# Fitting an antibody to a mixed polar and nonpolar site on a PAS domain

A surface that mixes greasy side chains with charged ones poses a chemical problem: a binder must cover the former without stripping the latter of water and leaving them unpaired. The target here, a PAS domain S-box protein from an Armatimonadota bacterium, presented such a surface to an antibody Fv. Every structure and effect described was computed by a prediction model, and none was measured.

Target sequence: MDQKYETIIEDYLDPLAEYEQLFRTVFERSQDAVFVSEPDPEGAVIEANPAAAEMHGYSIEEFAKLKTSQLHPIESVHRAKAGLDRMLEGGWVEVEHEHIRKDGSRFPVLYRAGAVQYLGRKVILSFVRDLTSEKRVEDALLQCEMTLASWI

Starting Fv: VH: EVQLVESGGGLVKPGGSLRLSCAASGFTFSSYWMNWVRQAPGKGLEWVGRIWSKSLGYPTDYAAPVKGRFTISRDDSKNTLYLQMNSLKSEDTAVYYCTTAEEDDDSFHPFQYWGQGTLVTVSS VL: QSVLTQPPSVSGAPGQRVTISCTGSSSNIGGGNYVYWYQQLPGTAPKLIIYGNDKRASGVPDRFSASKSGPSASLAITGLQAEDEADYYCQSYDSAHFFVAVFGTGTKVTVL

Modelled complex:
């Protein structure tokens, strides 16, 4: 107990260890879905925060074993490959498309991603925003506008 | 009219090799994902493998029983799909079909068009 | 290798309704991937009849219908006719294995 406690204190005094702890706290406590994956079309997940797992209906342990190809339908394969090619050329992508939850339900997302260096190798860093609520509001407003137009 | 015609089937001994061809016409071949599906006599359909379209860079996928032994290729200038089968086993005996899935995201990617198949018999 | 489970056979009299079940897993049918159905008449190649879970292919009569619920799907044939006697296969894509195609075990429909 005492030796473990002293080791924890020493890590907080180490500037690199403190920086790592701050990053980990931000990553794990963020409400934004964030994950890191292999730079290929299957895109095996390397790391993910709890928000990413919860958004897709997985436990964090389940999500960490996924491939990003499991998060989208086959209909998105063409766009996913084109996006990956742009990221590997150094670009940053931002697209709206569909993701799939563990229960098989589809939901609209805003996907942002780019290639970065992580532990000495190139990986894909991804940010996902669930657009379900925004799309429901947008559709309701559009329907209301169309109904009003039909009365004129 | 869409046509897919398989050829190259025949009798071969275990451990042998055979190359199947599928000649395609009536559609834009380069815009289709091409697949091989086999059916052993009296049995069900079994997916063998796929080669993706030109726009995806022609990657290939294989079913586990054939991985490392079978190689799929295509020549879009000749509208032809190929299956190279090496180290053949008796369990590879089947009718081999080529079939298509359109790459357009709105197509739902069914196996829309099928050839009539070519029989491969692996027997000692 | 994943496989979709179907009953080996079903039968019905002419004019009756038959149904064919198709059960997959969370990585294929249950994972939001579409279900497709193929008819194979004796001695012929398979023919697409249903795509996108419930959409009939061109030229397929409306007595063929299909549905999907969770990891399971069903094909229904109403008004059963002699020409419907065939083998029927479901198919889906399996996203855990980068969309490999997975076929059902097949169901023989017999018209009595």
């Amino acid at each position: 107990m005492d030796q473990k406690y002293e080791t924890i204190i020493e890590d907080y005094l180490d500037p690199l260890a403190e920086y790592e702890q701050l990053f980990r706290t931000v990553f794990e406590r963020s409400q934004d879905a964030v994950f890191v994956s292999e730079p290929d079309p299957e895109g095996a997940v390397i790391e993910a925060n709890p928000a990413a797992a919860e958004m897709h209906g997985y436990s964090i342990e389940e999500f960490a074993k996924l491939k990003t190809s499991q998060l989208h339908p086959i209909e998105s394969v063409h766009r996913a490959k084109a996006g990956l090619d742009r990221m590997l050329e150094g670009g940053w992508v931002e697209v709206e498309h569909e993701h799939i939850r563990k229960d098989g339900s589809r939901f609209p997302v805003l996907y942002r991603a780019g290639a970065v260096q992580y532990l000495g190798r190139k990986v894909i860093l991804s940010f996902v925003r669930d657009l379900t609520s925004e799309k429901r509001v947008e559709d309701a407003l559009l329907q209301c506008e169309m109904t009003l137009a039909s009365w004129i | 009219e869409v046509q897919l015609v398989e050829s190259g089937g025949g009798l071969v001994k275990p451990g042998g090799s055979l190359r199947l061809s599928c000649a395609a016409s009536g559609f834009t071949f380069s815009s289709y994902w091409m697949n091989w599906v086999r059916q052993a006599p009296g049995k069900g359909l079994e997916w063998v493998g796929r080669i993706w379209s030109k726009s995806l860079g022609y990657p290939t996928d294989y079913a586990a029983p054939v991985k490392g032994r079978f190689t799929i290729s295509r020549d879009d200038s000749k509208n032809t799909l190929y299956l190279q089968m090496n180290s053949l086993k008796s369990e590879d005996t089947a009718v081999y079909y080529c079939t298509t899935a359109e790459e357009d995201d709105d197509s739902f990617h069914p196996f829309q068009y099928w050839g009539q198949g070519t029989l491969v018999t692996v027997s000692s | 290798q994943s496989v979709l489970t179907q009953p080996p056979s079903v039968s019905g009299a002419p004019g009756q309704r038959v149904t064919i079940s198709c059960t997959g897993s969370s990585s294929n049918i249950g994972g939001g991937n579409y279900v497709y159905w193929y008819q194979q008449l004796p001695g012929t190649a398979p023919k697409l009849i249903i795509y996108g879970n419930d959409k009939r292919a061109s030229g397929v009569p409306d007595r063929f219908s299909a549905s999907k619920s969770g990891p399971s799907a069903s094909l229904a044939i109403t008004g059963l006719q002699a020409e419907d006697e065939a083998d029927y296969y479901c198919q889906s894509y399996d996203s855990a294995h980068f969309f490999v195609a997975v076929f059902g075990t097949g169901t023989k429909v017999t018209v009595l």

Numbering is sequential along each chain. Binder residues are labelled HC (heavy chain) or LC (light chain), and unlabelled residues belong to the target. The site centred on helical Ile74, Glu75, Val77 and His78, with Arg106 on a nearby strand. Each variant was compared with the parent, the best design up to that point.

## The CDR-L3 and CDR-L1 face

The first variant was HC D105S + LC F99L. HC Asp105 had rested against target Glu75, while LC Phe99 covered Ser69, His72, Pro73, Ile74 and Val77. Computed binding went down sharply, and no reliable pose emerged. Leucine may have been too small to replace so broad an aromatic contact, though the HC swap could also have contributed.

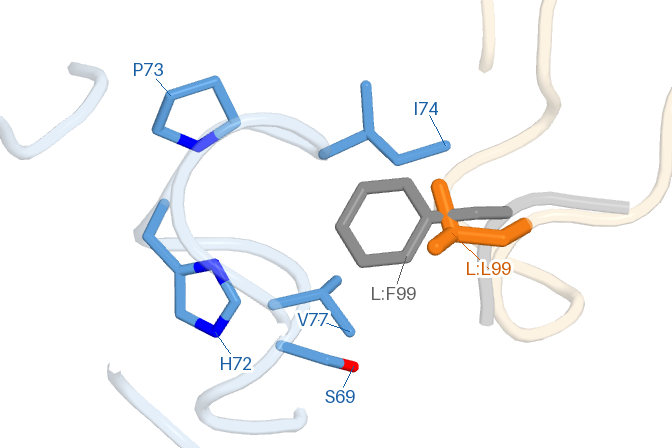
LC F99L overlaid near target Ser69, His72, Pro73, Ile74 and Val77, with the old side chain gray, the new one orange and target residues blue. Here and below, any dashes link polar atoms that lie close in one sampled model; the text counts only contacts that most of the models share.

In LC G31M + N33Y, the glycine had grazed target Ile100 and Gly104, and the asparagine had brushed Ile74. Computed binding fell steeply, and the Fv could not be placed with confidence. Two bulky side chains may have crowded CDR-L1 or changed its shape.

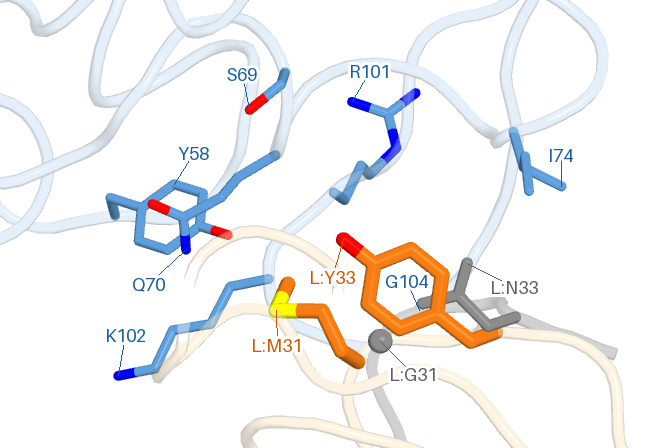
LC G31M + N33Y overlaid near target Gln70, Ile74, Lys102 and Gly104.

LC A96N + F99L replaced an alanine lying on target Gln70 and, again, the ring spanning Ser69 to Val77. The result was a large drop in computed binding, with no dependable pose. The recurrence of LC F99L cast suspicion on losing the ring, although that swap was never tested alone.

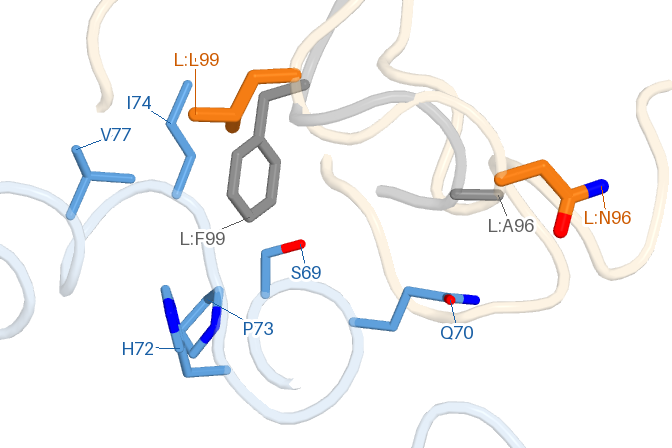
LC A96N + F99L overlaid near target Ser69, Gln70, Pro73 and Ile74.

HC D105K + LC F98K altered the aspartate beside target Glu75 and a phenylalanine packed against Pro41, Glu42 and Ser69. Computed binding went far down, leaving the pose uncertain. Both lysines had glutamates nearby, but possible charge pairing apparently could not offset other costs, perhaps including the lost ring.

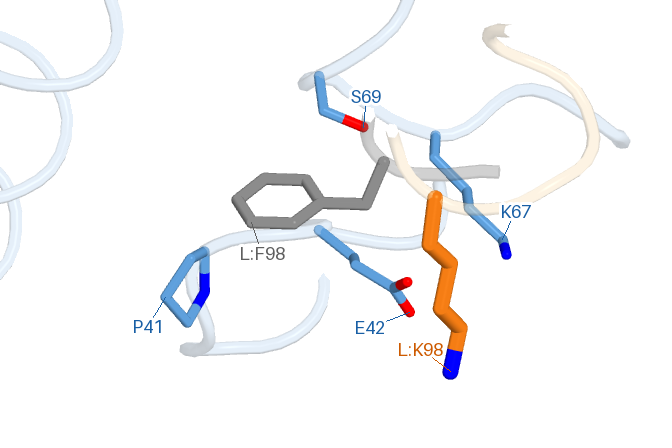
LC F98K overlaid near target Pro41, Glu42, Lys67 and Ser69.

Next came LC G30Y + S95L. The glycine had skimmed target Lys102, Asp103 and Gly104, and the serine had touched Gln70. Computed binding dropped heavily, again without a trustworthy pose. Tyrosine may have distorted CDR-L1, or leucine may have suited its polar surroundings poorly. The starting design remained the parent.

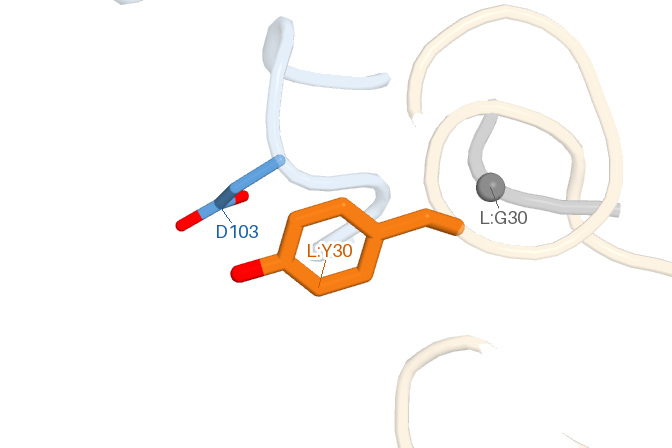
LC G30Y beside target Asp103.

## Around the Ile74 to Lys81 helix

HC L56F + LC Y93F changed a CDR-H2 leucine lying on target Val77, His78 and Lys81, and a CDR-L3 tyrosine on Ile74. Computed binding went up, and this variant became the parent. HC Phe56 kept the leucine's partners and reached Pro41, while LC Phe93 stayed on Ile74.

Elsewhere, HC Phe108 settled on Ile74 and Glu75, and LC Tyr36 hydrogen-bonded to Glu75. The hydrogen bond from HC Ser55 to His78 disappeared, as did the contacts of HC Asp105 with Glu75 and HC His109 with Ile74. Removing a hydroxyl near nonpolar Ile74 plausibly helped, but neither swap could be credited alone.

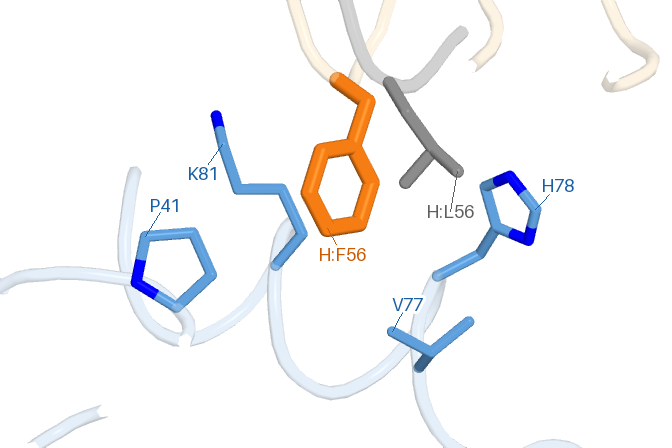
HC L56F beside target Pro41, Val77, His78 and Lys81.

HC F56L + LC F99Y reversed the CDR-H2 swap, where the ring had touched target Pro41 and the helix, and added a hydroxyl to the ring covering Ser69, His72, Pro73 and Ile74. Computed binding held about level, so the parent stayed. HC Leu56 lost Pro41, while LC Tyr99 kept broad packing and hydrogen-bonded to His72 and the Ser69 backbone. Those bonds may only have repaid the cost of displacing water, or the two swaps may have cancelled.

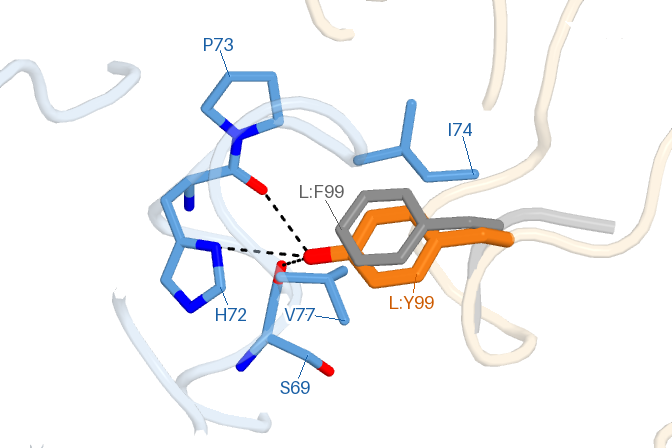
LC F99Y among target Ser69, His72, Pro73, Ile74 and Val77.

## The CDR-L1 backbone and other loop positions

In LC G30A + G32P, LC Gly30 had lightly touched target Asp103 and Gly104, and the LC Gly32 backbone had hydrogen-bonded to Arg106. Computed binding went down a long way. The pose shifted, LC Ala30 made no lasting contact, and LC Pro32 met Ile100 instead of bonding to Arg106. LC Tyr34 also left Glu75. Glycine can adopt backbone angles that proline cannot, so the loop was probably forced into another shape.

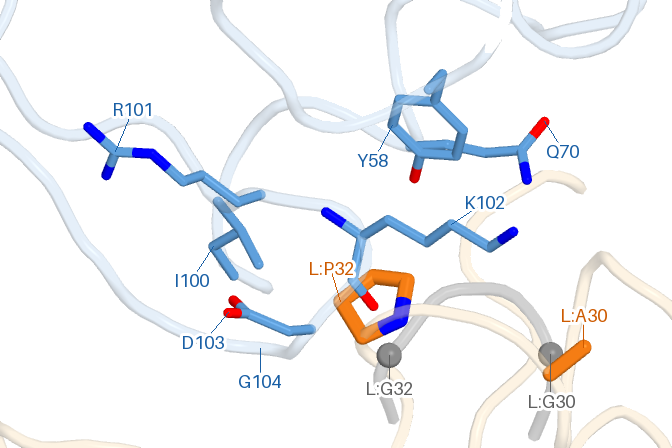
LC G30A + G32P in an overlay with target Ile100, Lys102, Asp103 and Gly104.

LC V100A was a single swap at a CDR-L3 position with no steady hold on the target. Computed binding rose, and the swap was carried forward. The alanine made no steady contact either, so contacts did not explain the gain. A smaller side chain may have let the loop settle more comfortably.

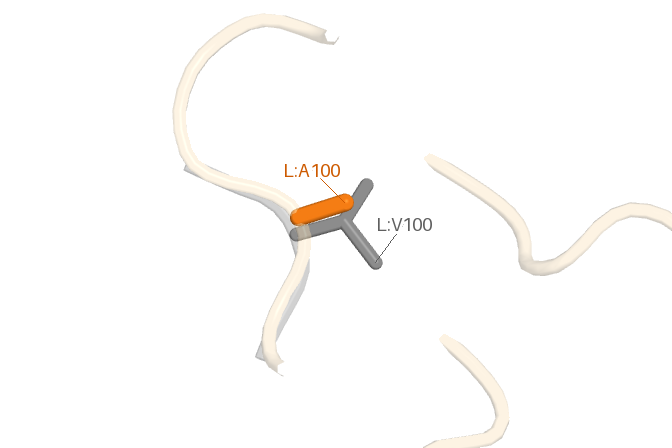
LC V100A, with no target residue close enough to be drawn.

HC F56A + LC G32P removed the ring over target Val77, His78 and Lys81 along with the glycine bonded to Arg106. Computed binding fell markedly. HC Ala56 touched only His78, LC Pro32 again met Ile100, and the pose moved. HC Asp61 gained a salt bridge to Lys81, but HC Phe108 lost Ile74 and Glu75. A second shift with LC G32P implicated the proline, though thinner coverage of the helix probably cost something too.

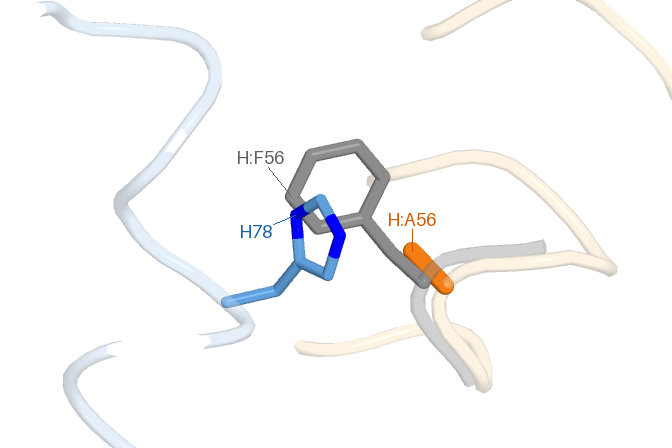
HC F56A in an overlay with target His78.

## The polar rim near Gln70 and Arg106

HC F56L + LC S95R changed the ring on target Val77, His78 and Lys81 and the serine that touched only Gln70. Computed binding went up, giving a new parent. HC Leu56 kept all three partners. LC Arg95 packed against Gln70 and Ile100 and hydrogen-bonded to Tyr58 and the backbones of Gln70, Ile100 and Arg101. HC Glu103 gained a hydrogen bond to His78, while LC Tyr36 lost its bond to Glu75.

Arginine's long side chain ends in several hydrogen-bond donors, which suits a cluster of backbone carbonyls. That network was the likeliest source of the gain, although the swap was not isolated.

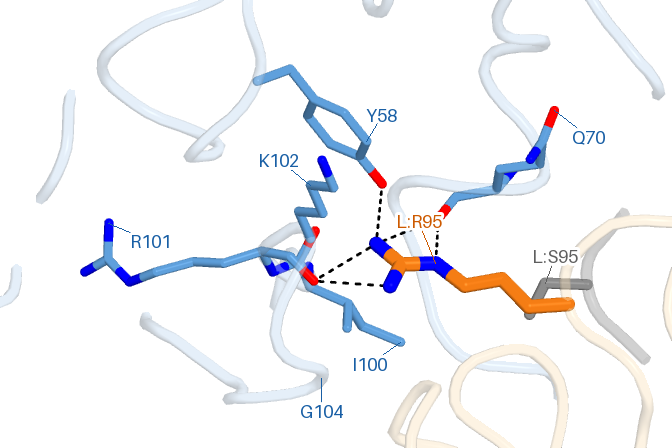
LC S95R among target Tyr58, Gln70, Ile100 and Arg101.

LC Y34D + F98A replaced two aromatics. The tyrosine had lain against target Glu75 and Arg106, hydrogen-bonding to the latter, and the phenylalanine had covered Pro41, Glu42 and Ser69. Computed binding declined. LC Asp34 formed a salt bridge with Arg106 but sat close to the like charge of Glu75, and LC Ala98 had no steady contact. Repulsion and lost packing probably outweighed the new ion pair.

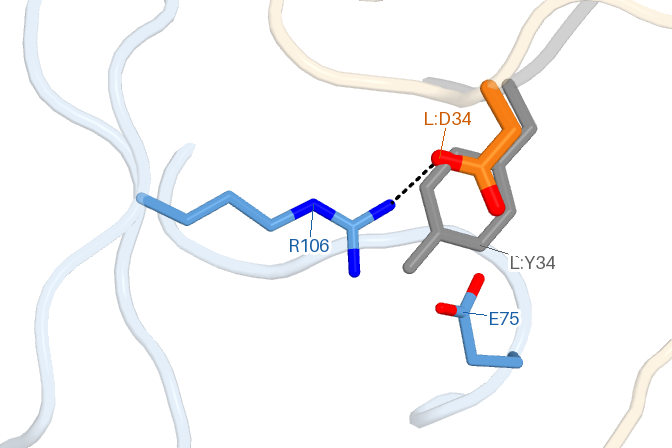
LC Y34D beside target Glu75 and Arg106.

HC S55G + LC G30V involved two marginal contacts, the serine with target His78 and Lys81 and the glycine with Asp103 and Gly104. Computed binding went down. HC Gly55 drew away from the target, LC Val30 still only grazed it, and LC Asn33 lost a hydrogen bond to the Ile74 backbone. That loss suggested a disturbance spreading along CDR-L1.

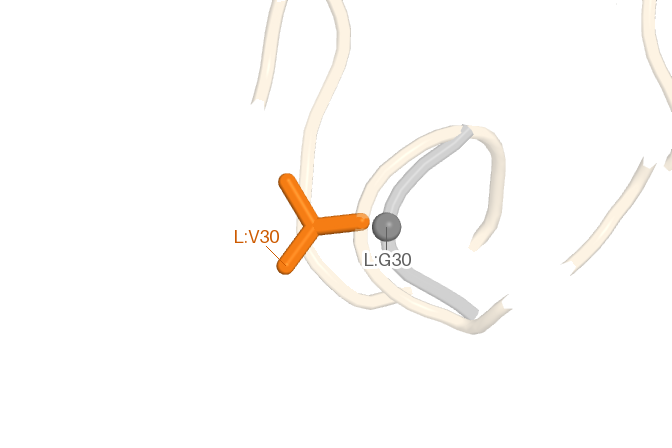
LC G30V, with no target residue near enough to be drawn.

LC G30L + G32F enlarged the glycine near target Asp103 and Gly104 and the one bonded to Arg106. There was a steep fall in computed binding. LC Leu30 remained peripheral, LC Phe32 found no stable partner, and the backbone bond to Arg106 vanished, along with the LC Asn33 bond to Ile74. The added bulk seemed to cost the loop its fit.

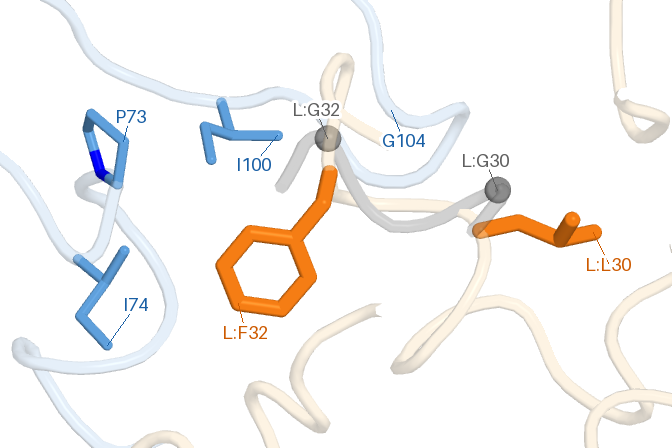
LC G30L + G32F near target Pro73, Ile74, Ile100 and Gly104.

## What this target asks of a binder

The best design carried LC Y93F + S95R + V100A, with HC position 56 back at leucine. Its computed binding was far above that of the start, and its interface was predicted with confidence.

Final Fv: VH: EVQLVESGGGLVKPGGSLRLSCAASGFTFSSYWMNWVRQAPGKGLEWVGRIWSKSLGYPTDYAAPVKGRFTISRDDSKNTLYLQMNSLKSEDTAVYYCTTAEEDDDSFHPFQYWGQGTLVTVSS VL: QSVLTQPPSVSGAPGQRVTISCTGSSSNIGGGNYVYWYQQLPGTAPKLIIYGNDKRASGVPDRFSASKSGPSASLAITGLQAEDEADYYCQSFDRAHFFAAVFGTGTKVTVL

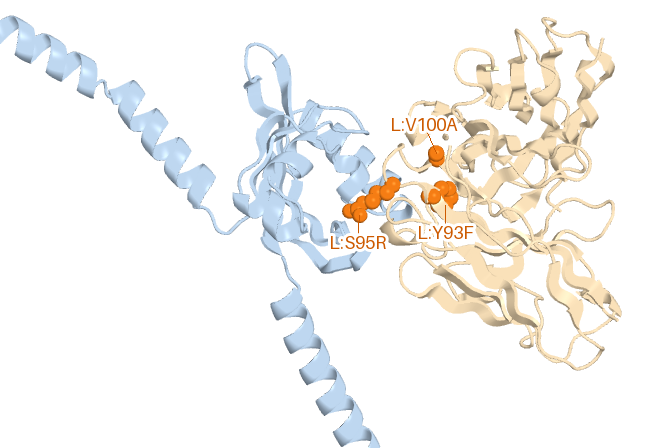
The final complex, with the target pale blue, the binder pale orange and side chains that differ from the start as orange spheres.

The predictions favored an aromatic enclosure for target Ile74, supplied by HC Trp33, Trp52 and Phe108 and LC Phe93 and Phe99. LC position 99 appeared to accept phenylalanine or tyrosine, and LC Phe98 covered the Pro41 edge. HC position 56 suited a sizeable hydrophobe, leucine or phenylalanine, over Val77, His78 and Lys81.

At the rim, they favored arginine at LC position 95 to reach the target's backbone, and neutral tyrosine at LC position 34 between Glu75 and Arg106. Behind the interface, alanine was preferred to valine at LC position 100.

They disfavored variants that removed the CDR-L3 rings, placed an acid at LC position 34, or replaced LC Gly30, Gly31 or Gly32. Those swaps all came in pairs, so individual blame remained uncertain, but the pattern pointed to keeping broad aromatic contacts and a glycine-rich CDR-L1.